The target was a DUF4325 domain-containing protein from Rhodobacterales.

Target sequence: MTKIDLVRLTKNKVRMLTGQIRGVESRALYSLDELEASGSPIQICAPESLEAITTSFVQGFLGATVYERGDEAVDALYDFSLLPKTLEDDFRVGIERLKLHSAARRRESP

Starting minibinder sequence: RIRRFIRIFREYARSGEFRLLTADELDEFIDSHFNLARRRGIALSRSVRRYLRRIAYRIYREANQ

Predicted starting complex, target first:
């Protein structure tokens, strides 16, 4: 069980995580590709000062998880239960959008 | 409460987080802040929302010159 804390992304200034490029950079910061490959569940926690996470951030942060490992991979690999309800909901909205994009990409293969 | 919200919005905008955003992502940032205000019971009038959007776009253009 690996725990990652989003406090490293806020630097005591940021109350909202936004931007797809920022999401990709944050994924690299926590080495999520490697953690996911290990197979151990990943717990996410956040400082009280973090108040919102946008869909574009989630696309950068977890896009590769969905596109490379499948629609159910986030639920299998990640535990959001330590987050405040509002942030967990923010992640869930972004993940559902990723699943829709992933399904559309699979249909484009003709 | 409104004044503090506006100050925090401007401080976040000036932090440089806008440099790598697309215009759609900037709109998402702005709309997410309006939603956050609503969750907190802070009523933002149409004129205040228009003002904040204008500020955010000004900072965005300056950051991406």
């Amino acid at each position: 069980m690996t725990k990652i804390d989003l406090v490293r992304l806020t630097k005591n200034k940021v109350r909202m995580l936004t931007g797809q490029i920022r999401g990709v950079e944050s994924r690299a910061l926590y080495s999520l590709d490697e953690l996911e490959a290990s197979g151990s569940p990943i717990q996410i926690c956040a400082p009280e000062s973090l108040e919102a996470i946008t869909t574009s951030f989630v696309q950068g942060f977890l896009g590769a998880t969905v596109y490379e490992r499948g629609d159910e991979a986030v639920d299998a690999l990640y535990d959001f239960s330590l987050l405040p309800k509002t942030l967990e909901d923010d992640f869930r909205v972004g993940i559902e959008r990723l699943k829709l994009h992933s399904a559309a990409r699979r249909r484009e293969s003709p | 409460r409104i004044r503090r919200f506006i100050r925090i919005f401007r401080e976040y905008a000036r932090s440089g987080e806008f440099r790598l955003l697309t215009a759609d992502e900037l709109d998402e940032f702005i709309d997410s802040h309006f939603n956050l205000a609503r969750r907190r019971g802070i009523a933002l009038s149409r004129s205040v929302r228009r003002y904040l959007r204008r500020i955010a776009y000004r900072i965005y253009r300056e950051a991406n010159q």

All structures and binding outcomes described here were computed, not measured.

Design 1 carried Y12E/R40H, which was expected to strengthen the complex with the target. In binder helix 1, Y12 had rested against target V14 and M16 and hydrogen-bonded to the M16 backbone, whereas E12 lay against V14 and R15 and bonded to the R15 backbone. A carboxylate may suit the backbone NH groups of this positively charged loop. In helix 2, H40 replaced a salt bridge to target E51 with a hydrogen bond. The edits could not be assessed separately, and both were kept in the template, the best design so far.

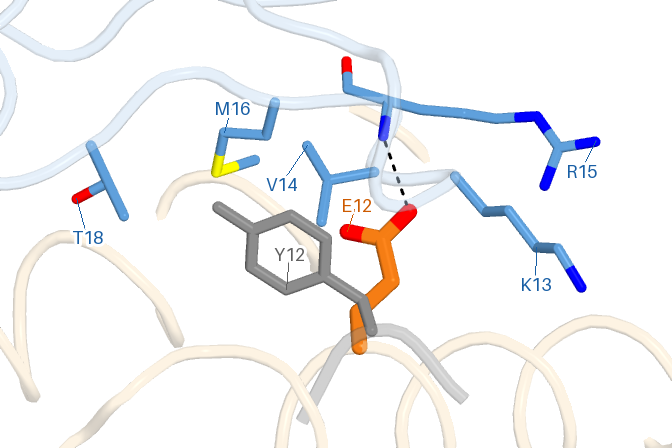
Y12E is shown beside target V14, R15 and M16, with the old side chain in gray, the new one in orange and target residues in blue. Throughout, dashed lines are the polar contacts of just the one model drawn; the text follows the consensus of the predictions, so the two can differ.

As a result of R14N/E17S/H33F in design 2, predicted affinity increased. Binder position 14 had no steady contact before or after. In the binder loop, S17 exchanged a salt bridge to target R22 for a hydrogen bond from its own backbone. F33, in helix 2, met target M16 as histidine had, but with a less polar ring that plausibly suited methionine better. Binder E12 also gained a bond to the M16 backbone. This design became the template.

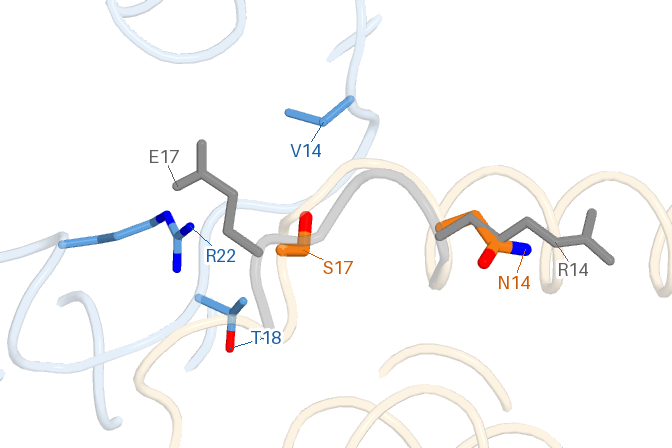
E17S and R14N are shown with target V14, T18 and R22, the old binder superposed on the new pose.

The E28L/F29M substitutions in helix 2, in design 3, greatly reduced predicted affinity, and no reliable bound arrangement emerged. Binder E28 had hydrogen-bonded to target T54 and S56, including the S56 backbone, which a leucine side chain cannot do. F29 had covered target M16 and T18 with a rigid ring, in contrast to the flexible methionine. Either loss could have been responsible, and the template was retained.

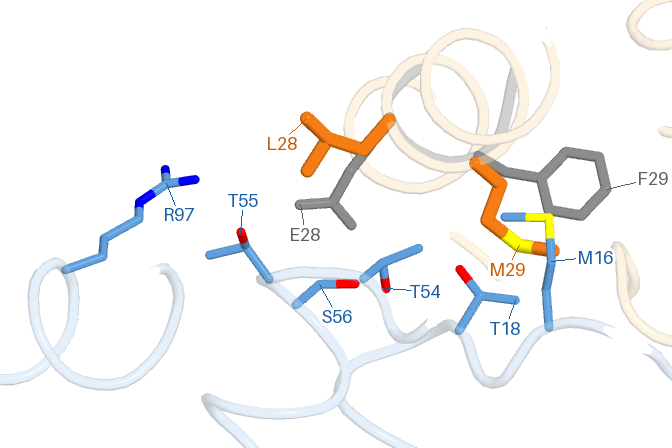
E28L/F29M is superposed on the earlier design's pose, near target M16, T18, T54 and S56.

When R19E/F33Y was introduced in design 4, modelled binding weakened. Binder loop position 19 kept its backbone hydrogen bond to target R22 despite the charge reversal. Y33 stayed against target M16 and added a hydrogen bond to R15. These contacts did not explain the decline, and neither edit was kept.

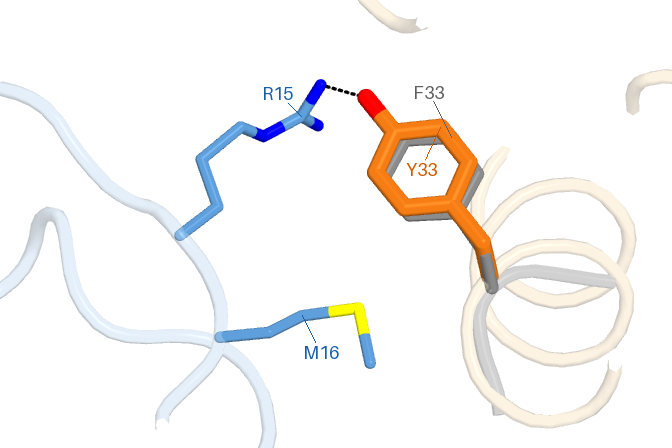
F33Y is shown with target R15 and M16.

Predicted affinity after F29L/F33Y, in design 5, was sharply reduced. Binder L29 still touched target M16 and T18, and Y33 still touched M16. Binder E12 gained a salt bridge to target R15 but lost its bond to the M16 backbone. A smaller side chain at 29 and an added hydroxyl at 33 may have fitted less well around the methionine. The template was unchanged.

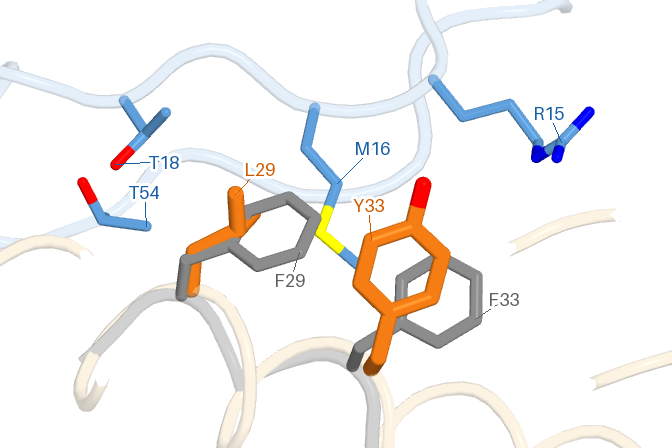
F29L/F33Y is shown with target R15, M16, T18 and T54.

Design 6 carried L20G/S32Y, which was expected to strengthen the complex. In helix 2, S32 had only grazed target M16 and T54. Y32 lay against M16, I53 and T54 and hydrogen-bonded to both the side chain and backbone of target T55. In the binder loop, G20 gave up most of leucine's contact with target I21. The tyrosine, filling space and supplying a polar tip, was the likelier source of the gain, although it was not tested alone. This design became the template.

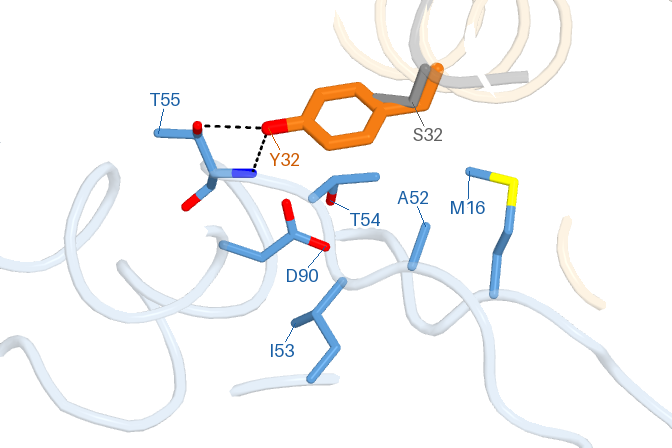
S32Y is shown with target M16, I53, T54 and T55.

As a result of D31R/N35P/L36I in design 7, computed affinity decreased. All three edits lay in helix 2, where positions 31 and 35 made no steady target contact in either form. I36 preserved leucine's contact with target E51 and added one with M16, so the contacts did not account for the result. Proline lacks a backbone NH and may have disturbed the helix. The edits were discarded.

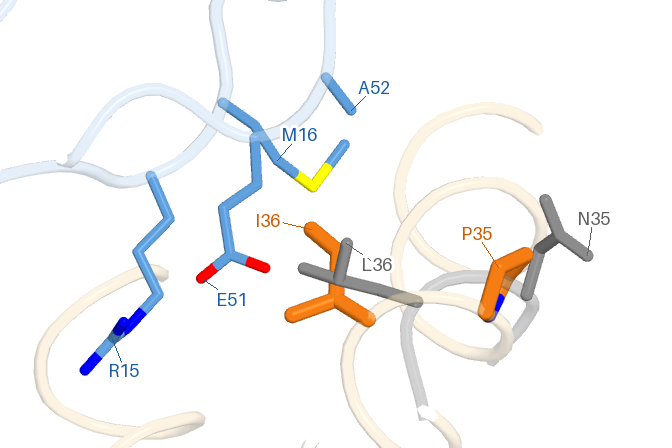
L36I and N35P are shown with target R15, M16, E51 and A52.

The E12M/R39Q substitutions in design 8 strongly reduced predicted affinity and left the binder without a dependable placement. Methionine could not reproduce the hydrogen bonds from binder E12 to the backbone of target R15 and M16. In helix 2, R39 had bonded to the target E51 backbone and touched T86, contacts that the shorter, neutral glutamine may not have reached. The template was retained.

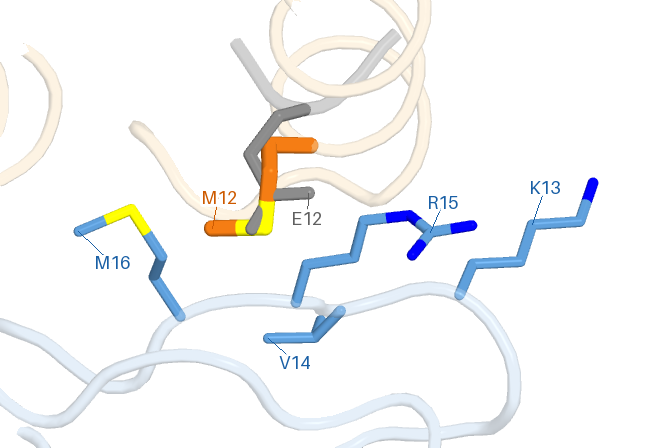
E12M is shown with target K13, V14, R15 and M16.

When R19Q/E25S was introduced in design 9, modelled binding weakened severely, and the complex could not be placed with confidence. Binder R19 had only brushed target R22 in this template. E25, in helix 2, had hydrogen-bonded to the target Q20 backbone and rested against S56. Serine was probably too short to do the same, making E25S the more likely cause. Neither edit was kept.

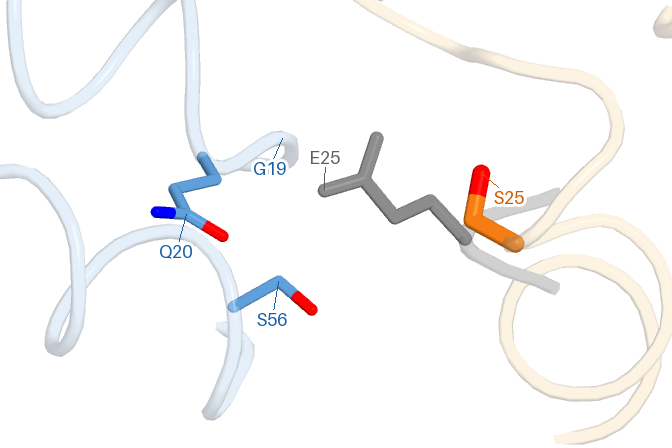
E25S is superposed on the earlier design's pose, beside target G19, Q20 and S56.

Predicted affinity after L21K/Y32R, in design 10, was greatly reduced. In the binder loop, K21 kept leucine's contact with target T18 and added hydrogen bonds to it. R32 touched target M16, A52 and T54 and formed a salt bridge with D90, but lost tyrosine's contact with I53 and its bonds to T55. Binder E12 also lost its bond to the M16 backbone. The new polar contacts apparently did not offset these losses, and the template stood.

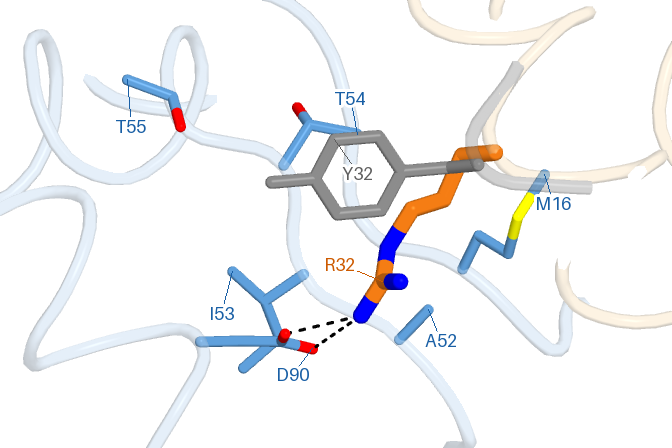
Y32R is shown with target M16, A52, T54, T55 and D90.

Design 11 carried E12L/Y32V/L36V, which was expected to weaken the complex substantially. Binder L12 only skimmed target residues K13 to M16, without glutamate's backbone bonds. V32 still met target M16 and T54 but no longer reached I53 or T55, while V36 remained against E51. Removing hydrogen-bonding groups at both 12 and 32 probably outweighed a new salt bridge between binder R39 and target E51. The edits were discarded.

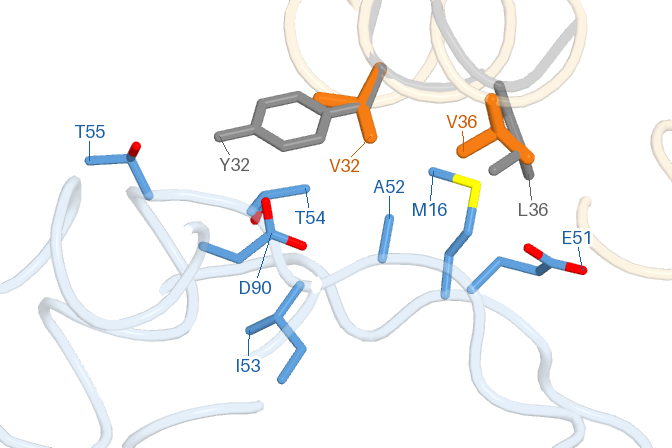
Y32V and L36V are shown with target M16, E51, I53, T54 and T55.

As a result of E12D/E25L in design 12, predicted affinity fell steeply, with no credible binding geometry. Aspartate preserved the charge at binder position 12 but, being one carbon shorter, may not have reached the backbone of target R15 and M16. Leucine at 25 had no polar group for the target Q20 backbone. The paired edits left open whether aspartate alone would be tolerated, and the template was unchanged.

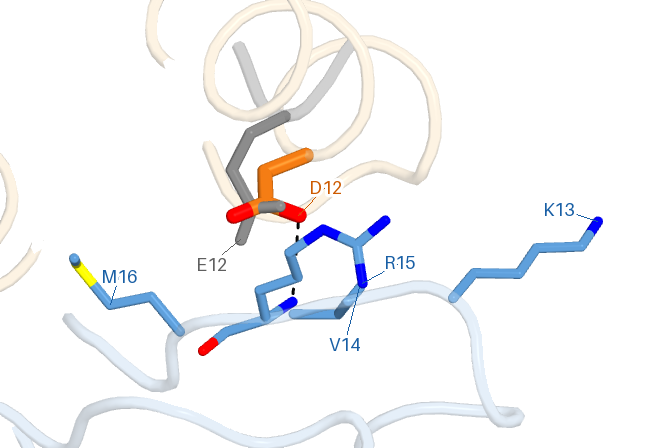
E12D is shown with target K13, V14, R15 and M16.

The E12I/L21N substitutions in design 13 markedly reduced predicted affinity. Binder I12 touched target R15, M16 and E51 but made no hydrogen bonds, and N21 stayed against target T18. Binder E11 and S15 picked up polar contacts with target R15, while binder I8, F29 and Y32 lost contacts with target R15, T18 and T54, respectively. This pattern suggested that the binder had shifted without the E12 anchor. Neither edit was kept.

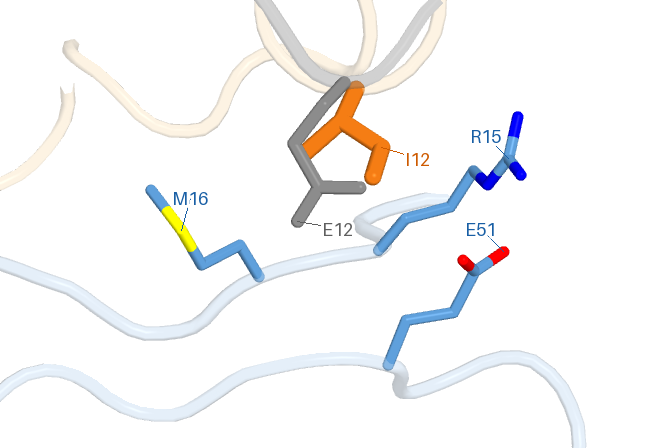
E12I is shown with target R15, M16 and E51, the old binder superposed on the new pose.

When S17W/Y32Q was introduced in design 14, modelled binding weakened. Binder W17 spread across target V14, L17, T18 and R22 but lacked serine's backbone bond to R22. Q32 touched target M16, A52 and T54 and hydrogen-bonded to the I53 backbone and D90 instead of T55. The broader loop contact and substitute bonds seemingly did not make up for the aromatic ring and the original bonds. The template was retained.

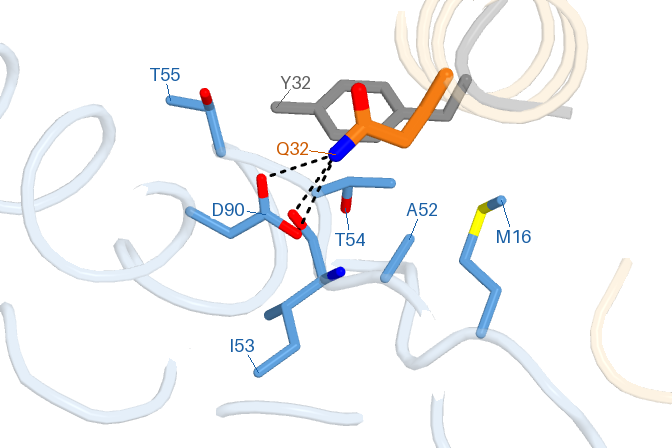
Y32Q is shown with target M16, I53, T54, T55 and D90.

Predicted affinity after E12Q/E25I/F29M, in design 15, was far lower, and the binder's position was uncertain. Glutamine kept the length of binder E12 but not its charge, making it a weaker acceptor for the target R15 and M16 backbone. I25 could not hydrogen-bond to target Q20, and M29 removed the ring that had covered target M16 and T18. The three effects were inseparable, and the edits were discarded.

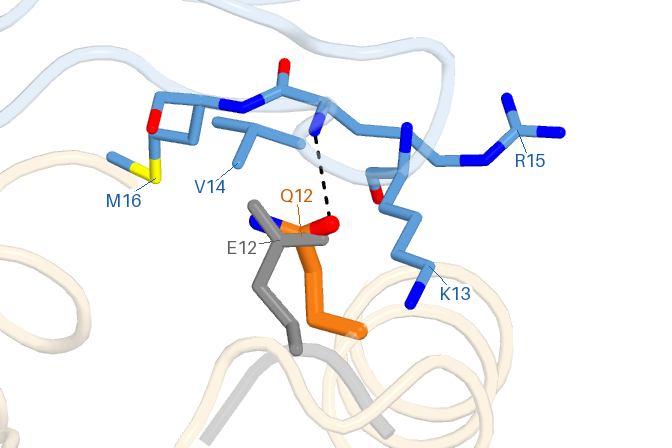
E12Q is shown with target K13, V14, R15 and M16.

Design 16 carried S17Q/L36D, which was expected to weaken the complex considerably. Binder Q17 touched target T18 but lost the backbone bond to R22. D36 placed a negative charge close to target E51, where leucine had made an uncharged contact, and binder H40 lost its hydrogen bond to E51. Repulsion between the carboxylates was a plausible contributor. The template stood.

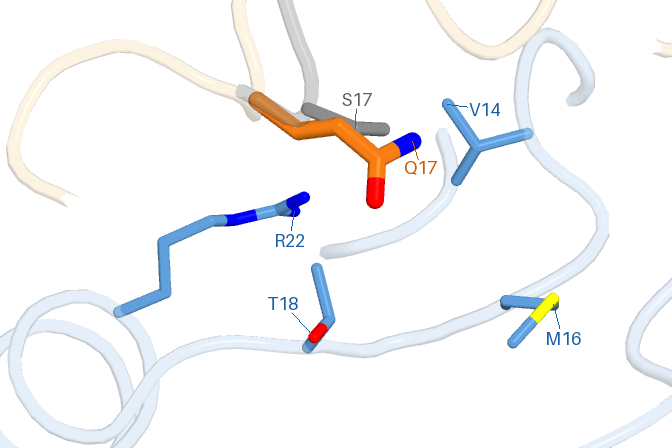
S17Q is shown with target V14, M16, T18 and R22.

As a result of E28N/Y32W in design 17, computed affinity dropped sharply, and no trustworthy complex was obtained. Asparagine was shorter than binder E28 and uncharged, so it probably could not sustain the bonds to target T54 and S56. Tryptophan kept an aromatic ring at binder position 32 but was bulkier and lacked the hydroxyl that had bonded to target T55. Neither edit was kept.

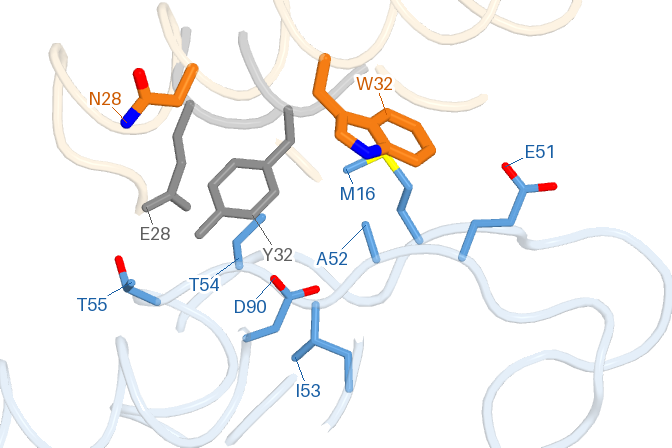
Y32W and E28N are shown with target M16, I53, T54, T55 and D90.

The best design overall was design 6, which had accumulated Y12E/R14N/E17S/L20G/S32Y/H33F/R40H. It was predicted to bind far better than the starting binder, with a confidently modelled interface.

Final sequence: RIRRFIRIFREEANSGSFRGLTADELDEFIDYFFNLARRHGIALSRSVRRYLRRIAYRIYREANQ

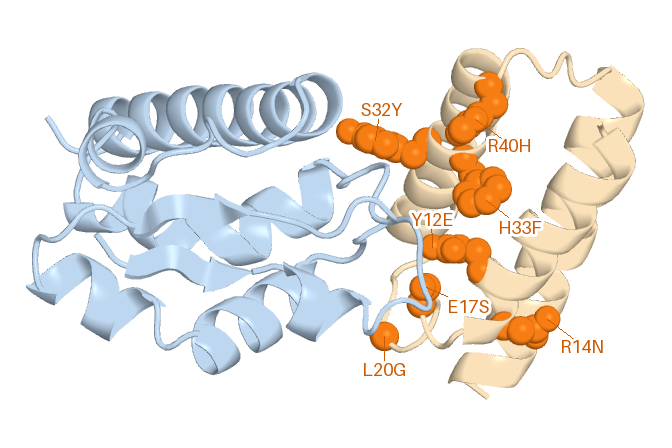
The whole final complex is shown with the target in pale blue, the binder in pale orange and side chains that differ from the start as orange spheres.

Because every design combined edits, the preferences at individual positions remained inferences. The predictions favored three binder glutamates as hydrogen-bond acceptors: E12 for the backbone of target R15 and M16, E25 for the Q20 backbone, and E28 for T54 and S56. They also favored aromatic residues around target M16, with phenylalanine at binder positions 29 and 33 and tyrosine at 32, where the hydroxyl reached target T55. At the margins, the favored arrangement had binder I8 against target R15, L21 against target T18, and the backbone of the small loop residues G16 and S17 bonded to target R22. Target E51 was best served by an uncharged leucine at binder position 36 and hydrogen bonds from binder R39 and H40.

The predictions disfavored designs that shortened or neutralized the three glutamates, replaced the aromatic residues, placed an acid beside target E51, or put proline in helix 2. Additional contacts did not rescue designs that had given up the template's hydrogen bonds.